User: What is the target, and where does the binder sit on it?

Model: It is a bacterial toxin of the RelE/ParE family, from a type II toxin-antitoxin system. The site spans a helical face, with both acidic and nonpolar patches, and a neighbouring strand. All structures and binding outcomes here are computed predictions, not measurements.

User: The target sequence is: MEVRVTKRAQAHIDRAALWWDENRPLAPEAFDEELAEAFSLLSAEPGIGAPVLNVHARGVRRVHLARVHYYLYYRVRGSRVEVLALWHTSRGIGPFL

The starting nanobody is: QVQLQESGGGLVQAGGSLRLSCAASGSIDDITTVTWYRQAPGKQREWVATMLGSGVKVYASSVEGRFTLSRDNAKNTVYLQMNSLKPEDTAVYYCNLLKNGKKYWGQGTQVTVSS

Here is the predicted structure of the unmutated complex.
């Protein structure tokens, strides 16, 4: 299944990648590895993520990037997976979706 | 140790096309993830597209439908075909290679899109 990333999710990815490079120099590859694994998983098994019910958008799911402490929020639209947000697990308020 | 060489940048008019290459040299053990980033003057680095080792391709929404990833495994090269270029695509384009727990960066290739 094709994976697409929204402009908003792209901005989240950009900021997280820069943060990781600056703040975790002893594991510089971990963020990119977890993100790549998530893209691969969503392409193969888009139904694997946990449902997210407290958002405006319908059909939102998330997967856990456990090594780097992010959730990747996504939705299946037709034959595509649409990545909606990347959000640090420690934030008290989830992304507006 | 892996060294990366980007090429294919240049000056092109709006609506034009360029093909960027990211060629790896040195020792390469396995199939790798290749990511294209770009950075315009005064802006933060922006993710553009990722080719997974499996062949899965993921694009930023700003380039989707205009940019296409491909690769030639025999040459250890990933290509970024850029069509319908816009002035907003003007940036230095970098490839990033993730292999065996290590990240490698190229020096970048300049893309300039004039109106």
């Amino acid at each position: 299944m094709e994976v697409r990333v929204t402009k908003r999710a792209q901005a989240h990815i950009d900021r997280a990648a820069l943060w990781w490079d600056e703040n975790r120099p002893l594991a510089p590859e971990a963020f990119d590895e977890e993100l790549a694994e998530a893209f691969s998983l969503l392409s193969a098994e888009p139904g694997i993520g946990a449902p997210v019910l407290n958002v405006h958008a319908r059909g939102v799911r998330r997967v856990h990037l456990a090594r780097v402490h992010y959730y990747l929020y996504y939705r299946v639209r037709g034959s595509r997976v649409e990545v909606l947000a990347l959000w640090h697990t420690s934030r008290g308020i989830g992304p507006f979706l | 140790q892996v060294q990366l060489q980007e090429s294919g940048g240049g000056l092109v008019q709006a609506g034009g096309s360029l093909r960027l290459s990211c060629a790896a040299s040195g020792s390469i053990d396995d199939i790798t993830t290749v990511t294209w980033y770009r950075q315009a003057p005064g802006k933060q680095r922006e993710w553009v597209a990722t080719m997974l080792g499996s062949g899965v391709k993921v694009y930023a929404s700003s380039v989707e439908g205009r940019f296409t990833l491909s690769r030639d495994n025999a040459k250890n090269t990933v290509y970024l075909q850029m069509n319908s270029l816009k002035p907003e695509d003007t940036a230095v384009y970098y490839c990033n290679l993730l292999k065996n727990g290590k990240k490698y960066w190229g020096q970048g290739t300049q893309v300039t899109v004039s109106s």

What holds them together?

Model: Numbering runs sequentially along each chain, not by an antibody scheme. In the binder's framework, Trp47 rests on target Val5, while Arg45 and Glu64 form salt bridges with target Asp21 and Arg4. In its CDR2 loop, Leu52, Val56 and Val58 cover the area around target Phe39. In CDR3, Leu98 and Lys103 face the target's acidic patch of Glu29, Asp32 and Glu33.

User: Does changing the binder's leucine 98 to arginine and glycine 101 to asparagine weaken or strengthen binding?

Model: It greatly weakens predicted binding. Leu98 lies against the acidic patch, which Gly101 only grazes. Arginine looks complementary in charge, but the variant cannot be placed reliably, so no contacts explain the loss. The starting design remains the current lead.

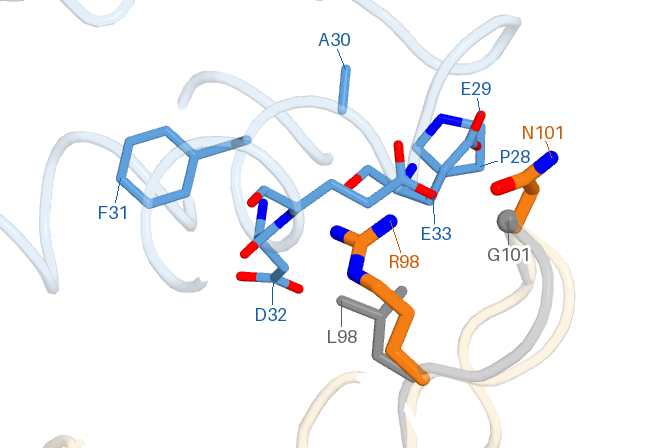
Leucine 98 to arginine and glycine 101 to asparagine, overlaid on the earlier pose near target Glu29, Asp32 and Glu33, with old side chains gray, new ones orange and target residues blue. These views use one predicted model apiece and draw its polar contacts as dashes; the description keeps to bonds found in a majority of the models.

User: Could you check whether valine 56 to phenylalanine with glycine 101 to leucine gives the target a stronger partner?

Model: No, a much weaker one is predicted. Binder Val56 sits against target Ser43, and after the changes there is no dependable pose. Both add bulk, so crowding is possible, but neither can be singled out.

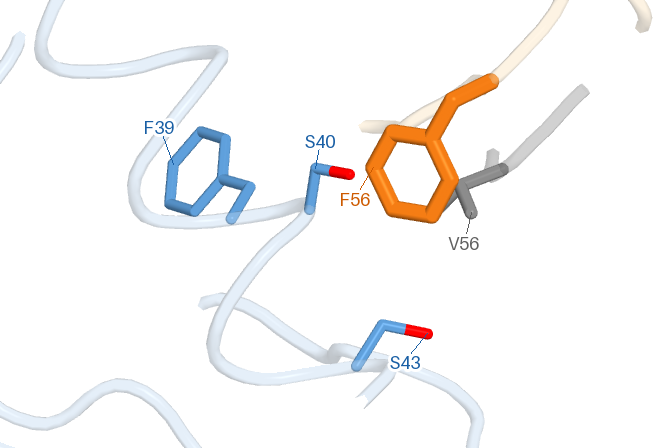
Valine 56 to phenylalanine, beside target Phe39, Ser40 and Ser43.

User: Tell me plainly whether glycine 101 to aspartate with lysine 102 to leucine helps or harms.

Model: It harms predicted binding. Asp101 puts a negative charge near target Glu33. Leu102 brushes target Glu29 as the lysine does, and binder Lys103 loses its packing there. Adding an acid while removing a positive charge probably suits this acidic surface poorly.

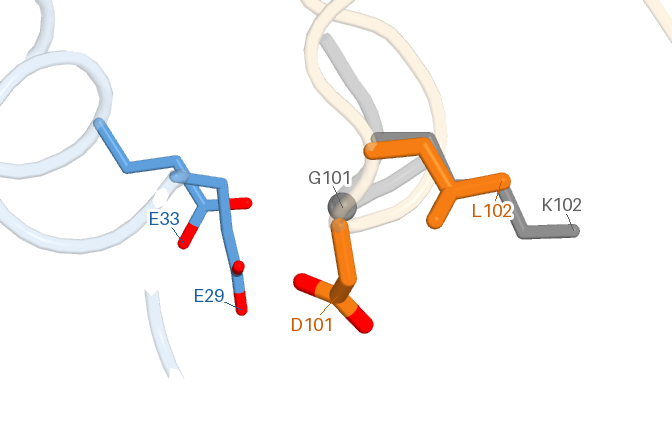
Glycine 101 to aspartate and lysine 102 to leucine, near target Glu29 and Glu33.

User: Is tyrosine 59 to methionine with lysine 103 to arginine an improvement?

Model: No, a large predicted regression. Binder Tyr59 skims the target's strand, while Lys103 forms salt bridges with target Asp21 and Asp32. Arginine keeps the charge in a different shape, but the variant's placement is too uncertain to reveal a cause.

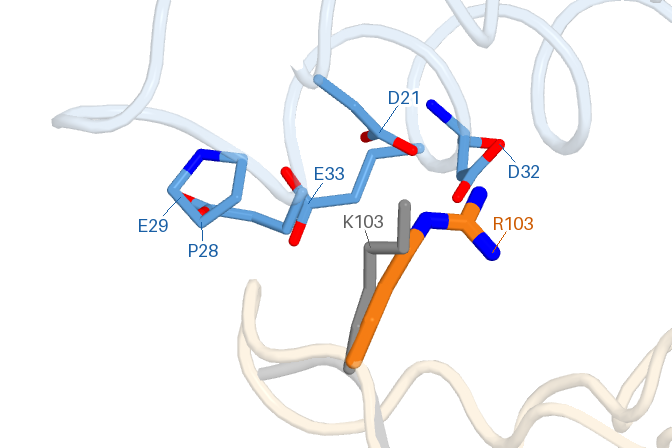
Lysine 103 to arginine, overlaid on the earlier pose near target Asp21, Glu29 and Asp32.

User: Does threonine 33 to valine with leucine 98 to isoleucine weaken or strengthen binding?

Model: It strengthens predicted binding, and this becomes the current lead. In CDR1, Thr33 hardly reaches target Ala36, whereas Val33 packs against it and Glu33. Ile98 keeps target Glu29 and Glu33 but eases off Asp32. Binder Trp47 gains target Ile13 and Phe39, and binder Tyr37 gains Ala17, though binder Ser61 loses a backbone hydrogen bond. Replacing a hydroxyl with a methyl plausibly suits Ala36, but this step does not separate the changes.

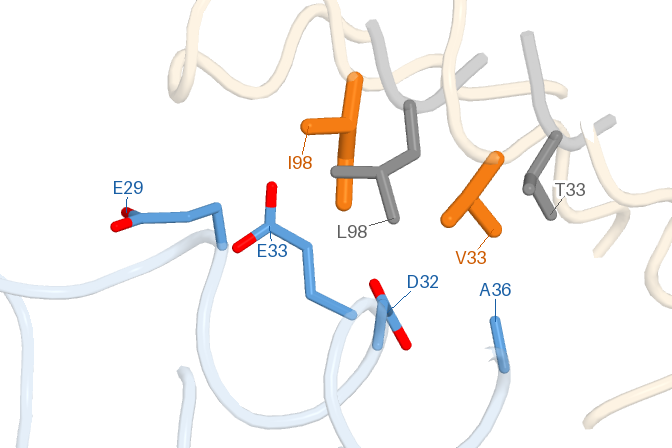
Threonine 33 to valine and leucine 98 to isoleucine, with target Glu29, Asp32, Glu33 and Ala36.

User: Does valine 58 to methionine make a stronger partner than the current lead?

Model: No, a far weaker one in the prediction. Either residue contacts target Val3 and Phe39, but with methionine, binder Trp47 loses target Ile13 and Phe39, and binder Tyr37 loses Ala17. The longer side chain may disturb how the framework settles.

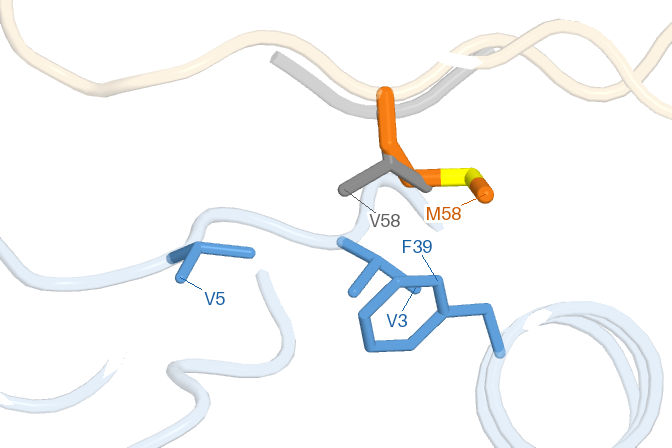
Valine 58 to methionine, against target Val3, Val5 and Phe39.

User: Does valine 34 to methionine with glycine 101 to arginine help or harm?

Model: Neither, really: predicted binding is similar, so neither change is kept. Binder residue 34 makes no lasting target contact in either form. Arg101 packs against target Glu29 but also approaches target Arg67, so repulsion may offset the gain.

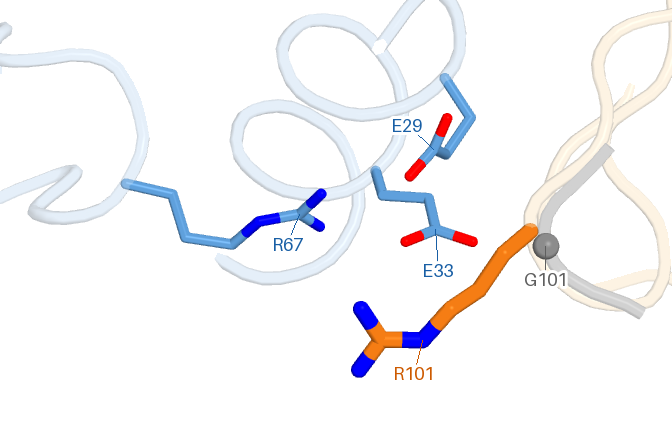
Glycine 101 to arginine, near target Glu29, Glu33 and Arg67.

User: Does leucine 52 to phenylalanine with asparagine 96 to serine represent an improvement?

Model: Yes, a large predicted improvement, and both carry forward. Leu52 by now contacts only target Ala36, while Phe52 also reaches Glu37 and Ser40. Binder residue 96 just grazes target Asp32 before and after, yet binder Val33 and Tyr37 now pack against that aspartate. The ring's coverage or room freed by serine could be responsible.

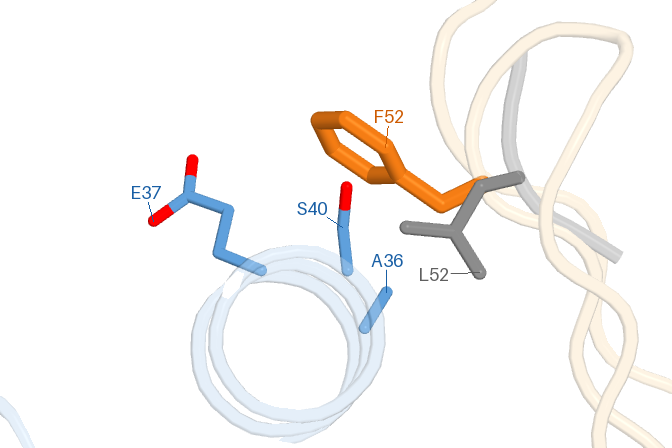
Leucine 52 to phenylalanine, over target Ala36, Glu37 and Ser40.

User: Does phenylalanine 52 to leucine with isoleucine 98 to leucine weaken or strengthen binding?

Model: It sharply weakens modelled binding. Leu52 retreats to target Ala36 alone, while Leu98 meets the same acidic residues as Ile98. Binder Val33 and Tyr37 lose their packing on target Asp32. This suggests Ser96 cannot sustain the fit with both leucines restored.

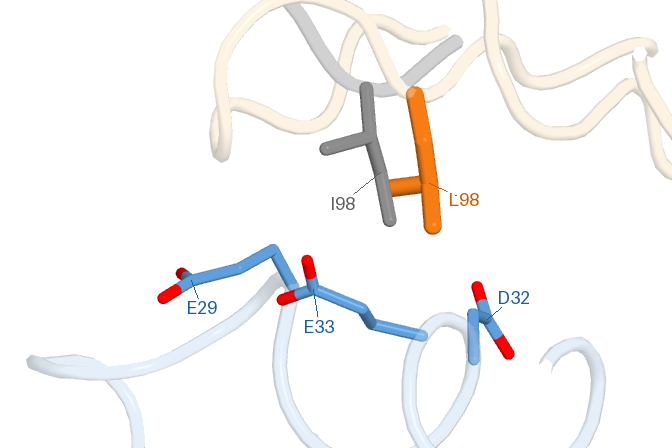
Isoleucine 98 to leucine, beside target Glu29, Asp32 and Glu33.

User: Could you check whether phenylalanine 52 to isoleucine gives a stronger partner?

Model: No, an equivalent one is predicted, so Phe52 stays. Ile52 keeps target Ala36 and trades Glu37 and Ser40 for Phe39. An aromatic ring appears dispensable here.

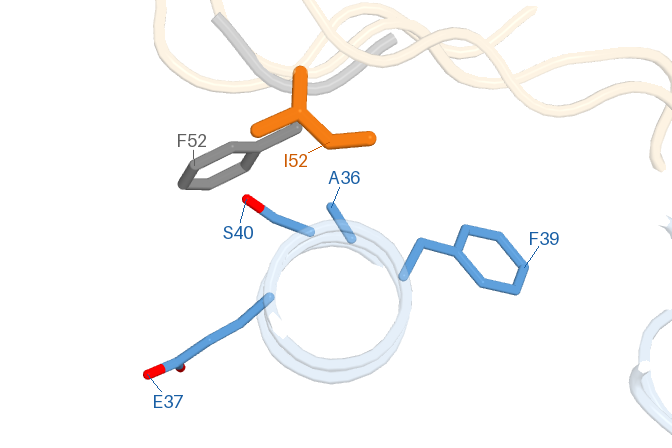
Phenylalanine 52 to isoleucine, with target Ala36, Glu37, Phe39 and Ser40.

User: Tell me plainly whether phenylalanine 52 to threonine helps or harms.

Model: It helps predicted binding and joins the current lead. Thr52 gives up target Glu37, keeps Ala36 and hydrogen bonds to Ser40, as binder Ser54 now does too. Threonine offers both a methyl and a hydroxyl, which likely suits adjacent alanine and serine side chains.

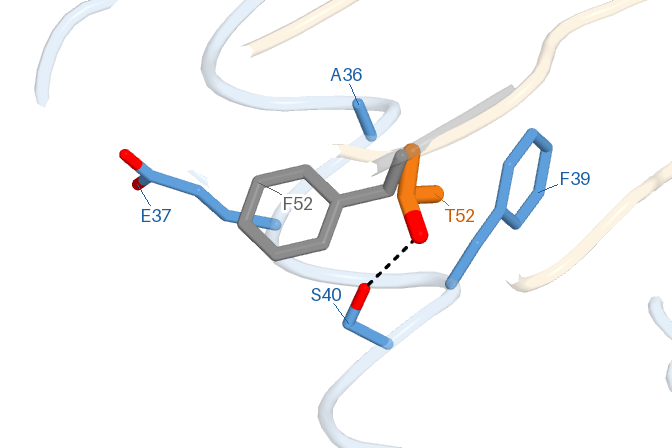
Phenylalanine 52 to threonine, with target Ala36, Glu37, Phe39 and Ser40.

User: Is threonine 50 to serine with threonine 52 to asparagine an improvement?

Model: No, a predicted regression. Binder Thr50 rests on target Ala36 and Phe39, whereas Ser50 scarcely reaches Phe39. Asn52 still bonds to target Ser40 but leaves Ala36, and binder Ser54 loses its bond. Each change removes a methyl group, so lost nonpolar packing is a reasonable explanation.

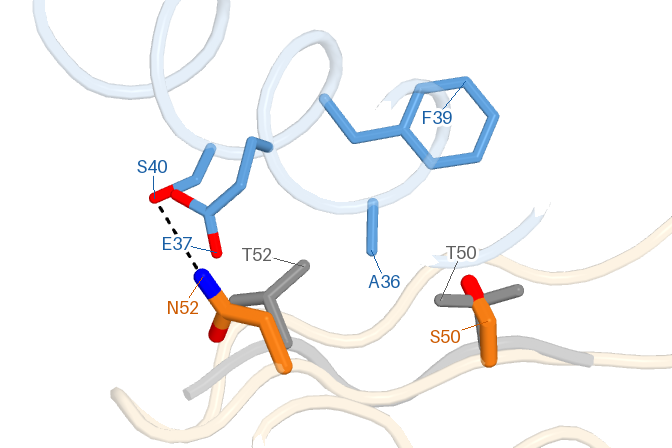
Threonine 50 to serine and threonine 52 to asparagine, near target Ala36, Phe39 and Ser40.

User: Does glycine 101 to alanine weaken or strengthen binding?

Model: Neither; the prediction is steady. Both residues only brush target Glu29 and Glu33, so the added methyl seems to find little to do. Gly101 stays.

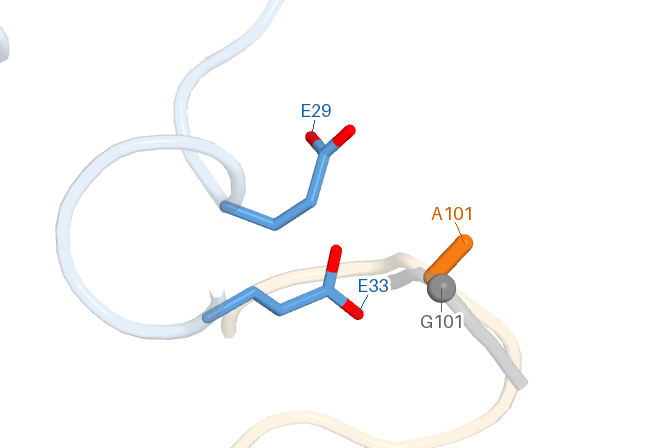
Glycine 101 to alanine, near target Glu29 and Glu33.

User: Does serine 54 to glycine give the target a stronger partner?

Model: No, a comparable one in the prediction, and Ser54 stays. Glycine loses the hydrogen bond to target Ser40 at no clear cost, suggesting that this bond contributes little.

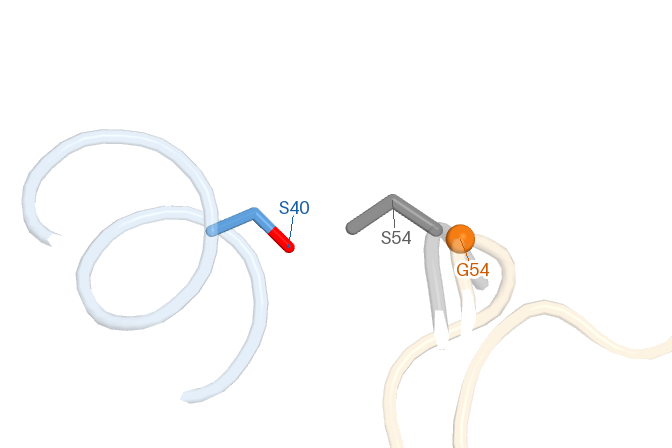
Serine 54 to glycine, beside target Ser40.

User: Does valine 58 to proline help or harm?

Model: It harms computed binding. Pro58 still contacts target Val3 and Phe39, but binder Tyr37 and Thr50 lose target Ala17 and Ala36, and binder Glu46 nears the like-charged target Asp14. Proline's constrained backbone may shift the surrounding fit.

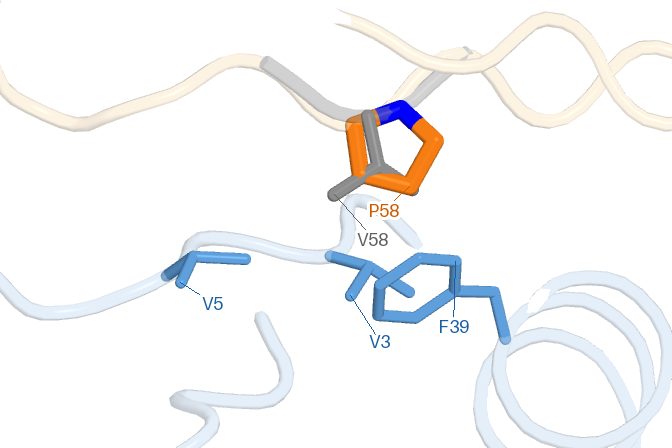
Valine 58 to proline, against target Val3, Val5 and Phe39.

User: Does threonine 35 to valine represent an improvement?

Model: No; predicted binding is neither better nor worse, so Thr35 stays. Valine turns a glancing touch on target Asp32 into packing, but a nonpolar group probably gains little against a charged one.

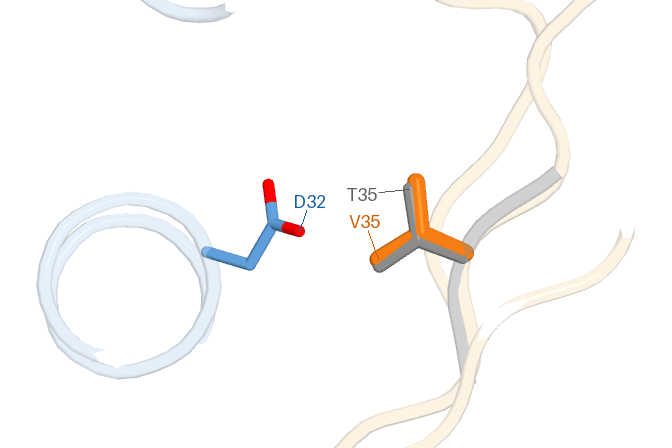
Threonine 35 to valine, beside target Asp32.

User: Does valine 33 to threonine with threonine 52 to leucine weaken or strengthen binding?

Model: It greatly weakens predicted binding. Val33 packs against target Asp32, Glu33 and Ala36, while Thr33 merely skims Ala36. Leu52 covers target Ala36, Phe39 and Ser40 but lacks threonine's hydrogen bond. Either loss could matter, and the current lead stands.

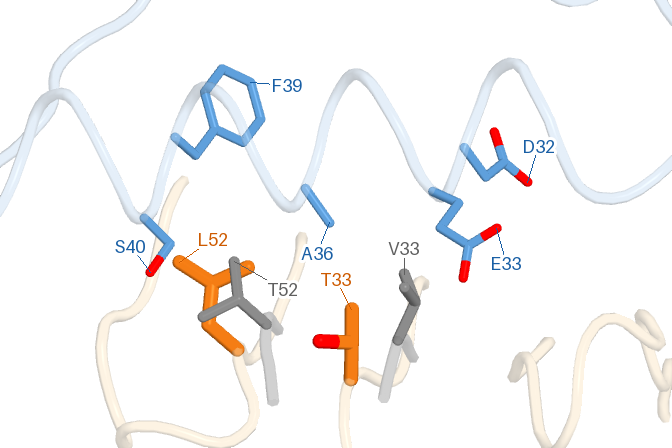
Valine 33 to threonine and threonine 52 to leucine, with target Asp32, Glu33, Ala36, Phe39 and Ser40.

User: Which design is best overall?

Model: The one carrying threonine 33 to valine, leucine 52 to threonine, asparagine 96 to serine and leucine 98 to isoleucine. It is predicted to bind far better than the start, with a confidently modelled interface.

Its sequence is: QVQLQESGGGLVQAGGSLRLSCAASGSIDDITVVTWYRQAPGKQREWVATMTGSGVKVYASSVEGRFTLSRDNAKNTVYLQMNSLKPEDTAVYYCSLIKNGKKYWGQGTQVTVSS

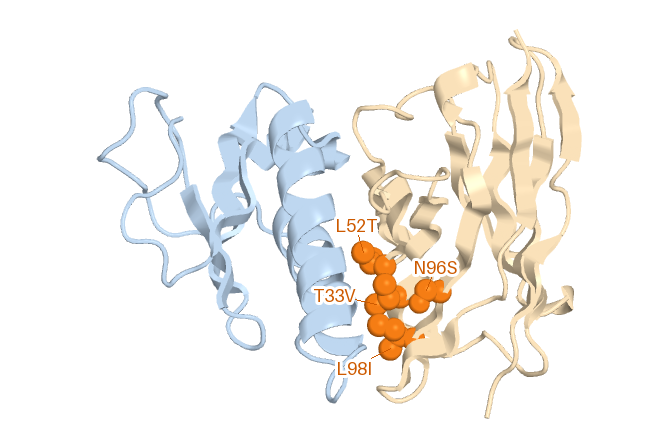
The whole final complex, with the target pale blue, the binder pale orange and side chains that differ from the start as orange spheres.

User: What does this target want from a binder?

Model: The predictions favor compact, branched side chains around target Ala36, Phe39 and Ser40: binder Val33, Thr50, Thr52 and Val58. Single changes support Thr52, which combines packing with a hydrogen bond, and Val58. The evidence for Val33 and Thr50, as for Ser96 and Ile98, comes from paired changes.

The favored design also keeps aromatic Trp47 and Tyr37 against target Val5, Ile13, Ala17 and Phe39. Its Ile98 lies along the acidic patch, while its positive Arg45 and Lys103 pair with target aspartates. Binder positions 35 and 54 tolerate the small changes tried, as does 101 with alanine.

The predictions disfavor methionine or proline at binder position 58, replacing both threonines 50 and 52 with more polar residues, and making CDR3 more negative beside the target's acidic patch.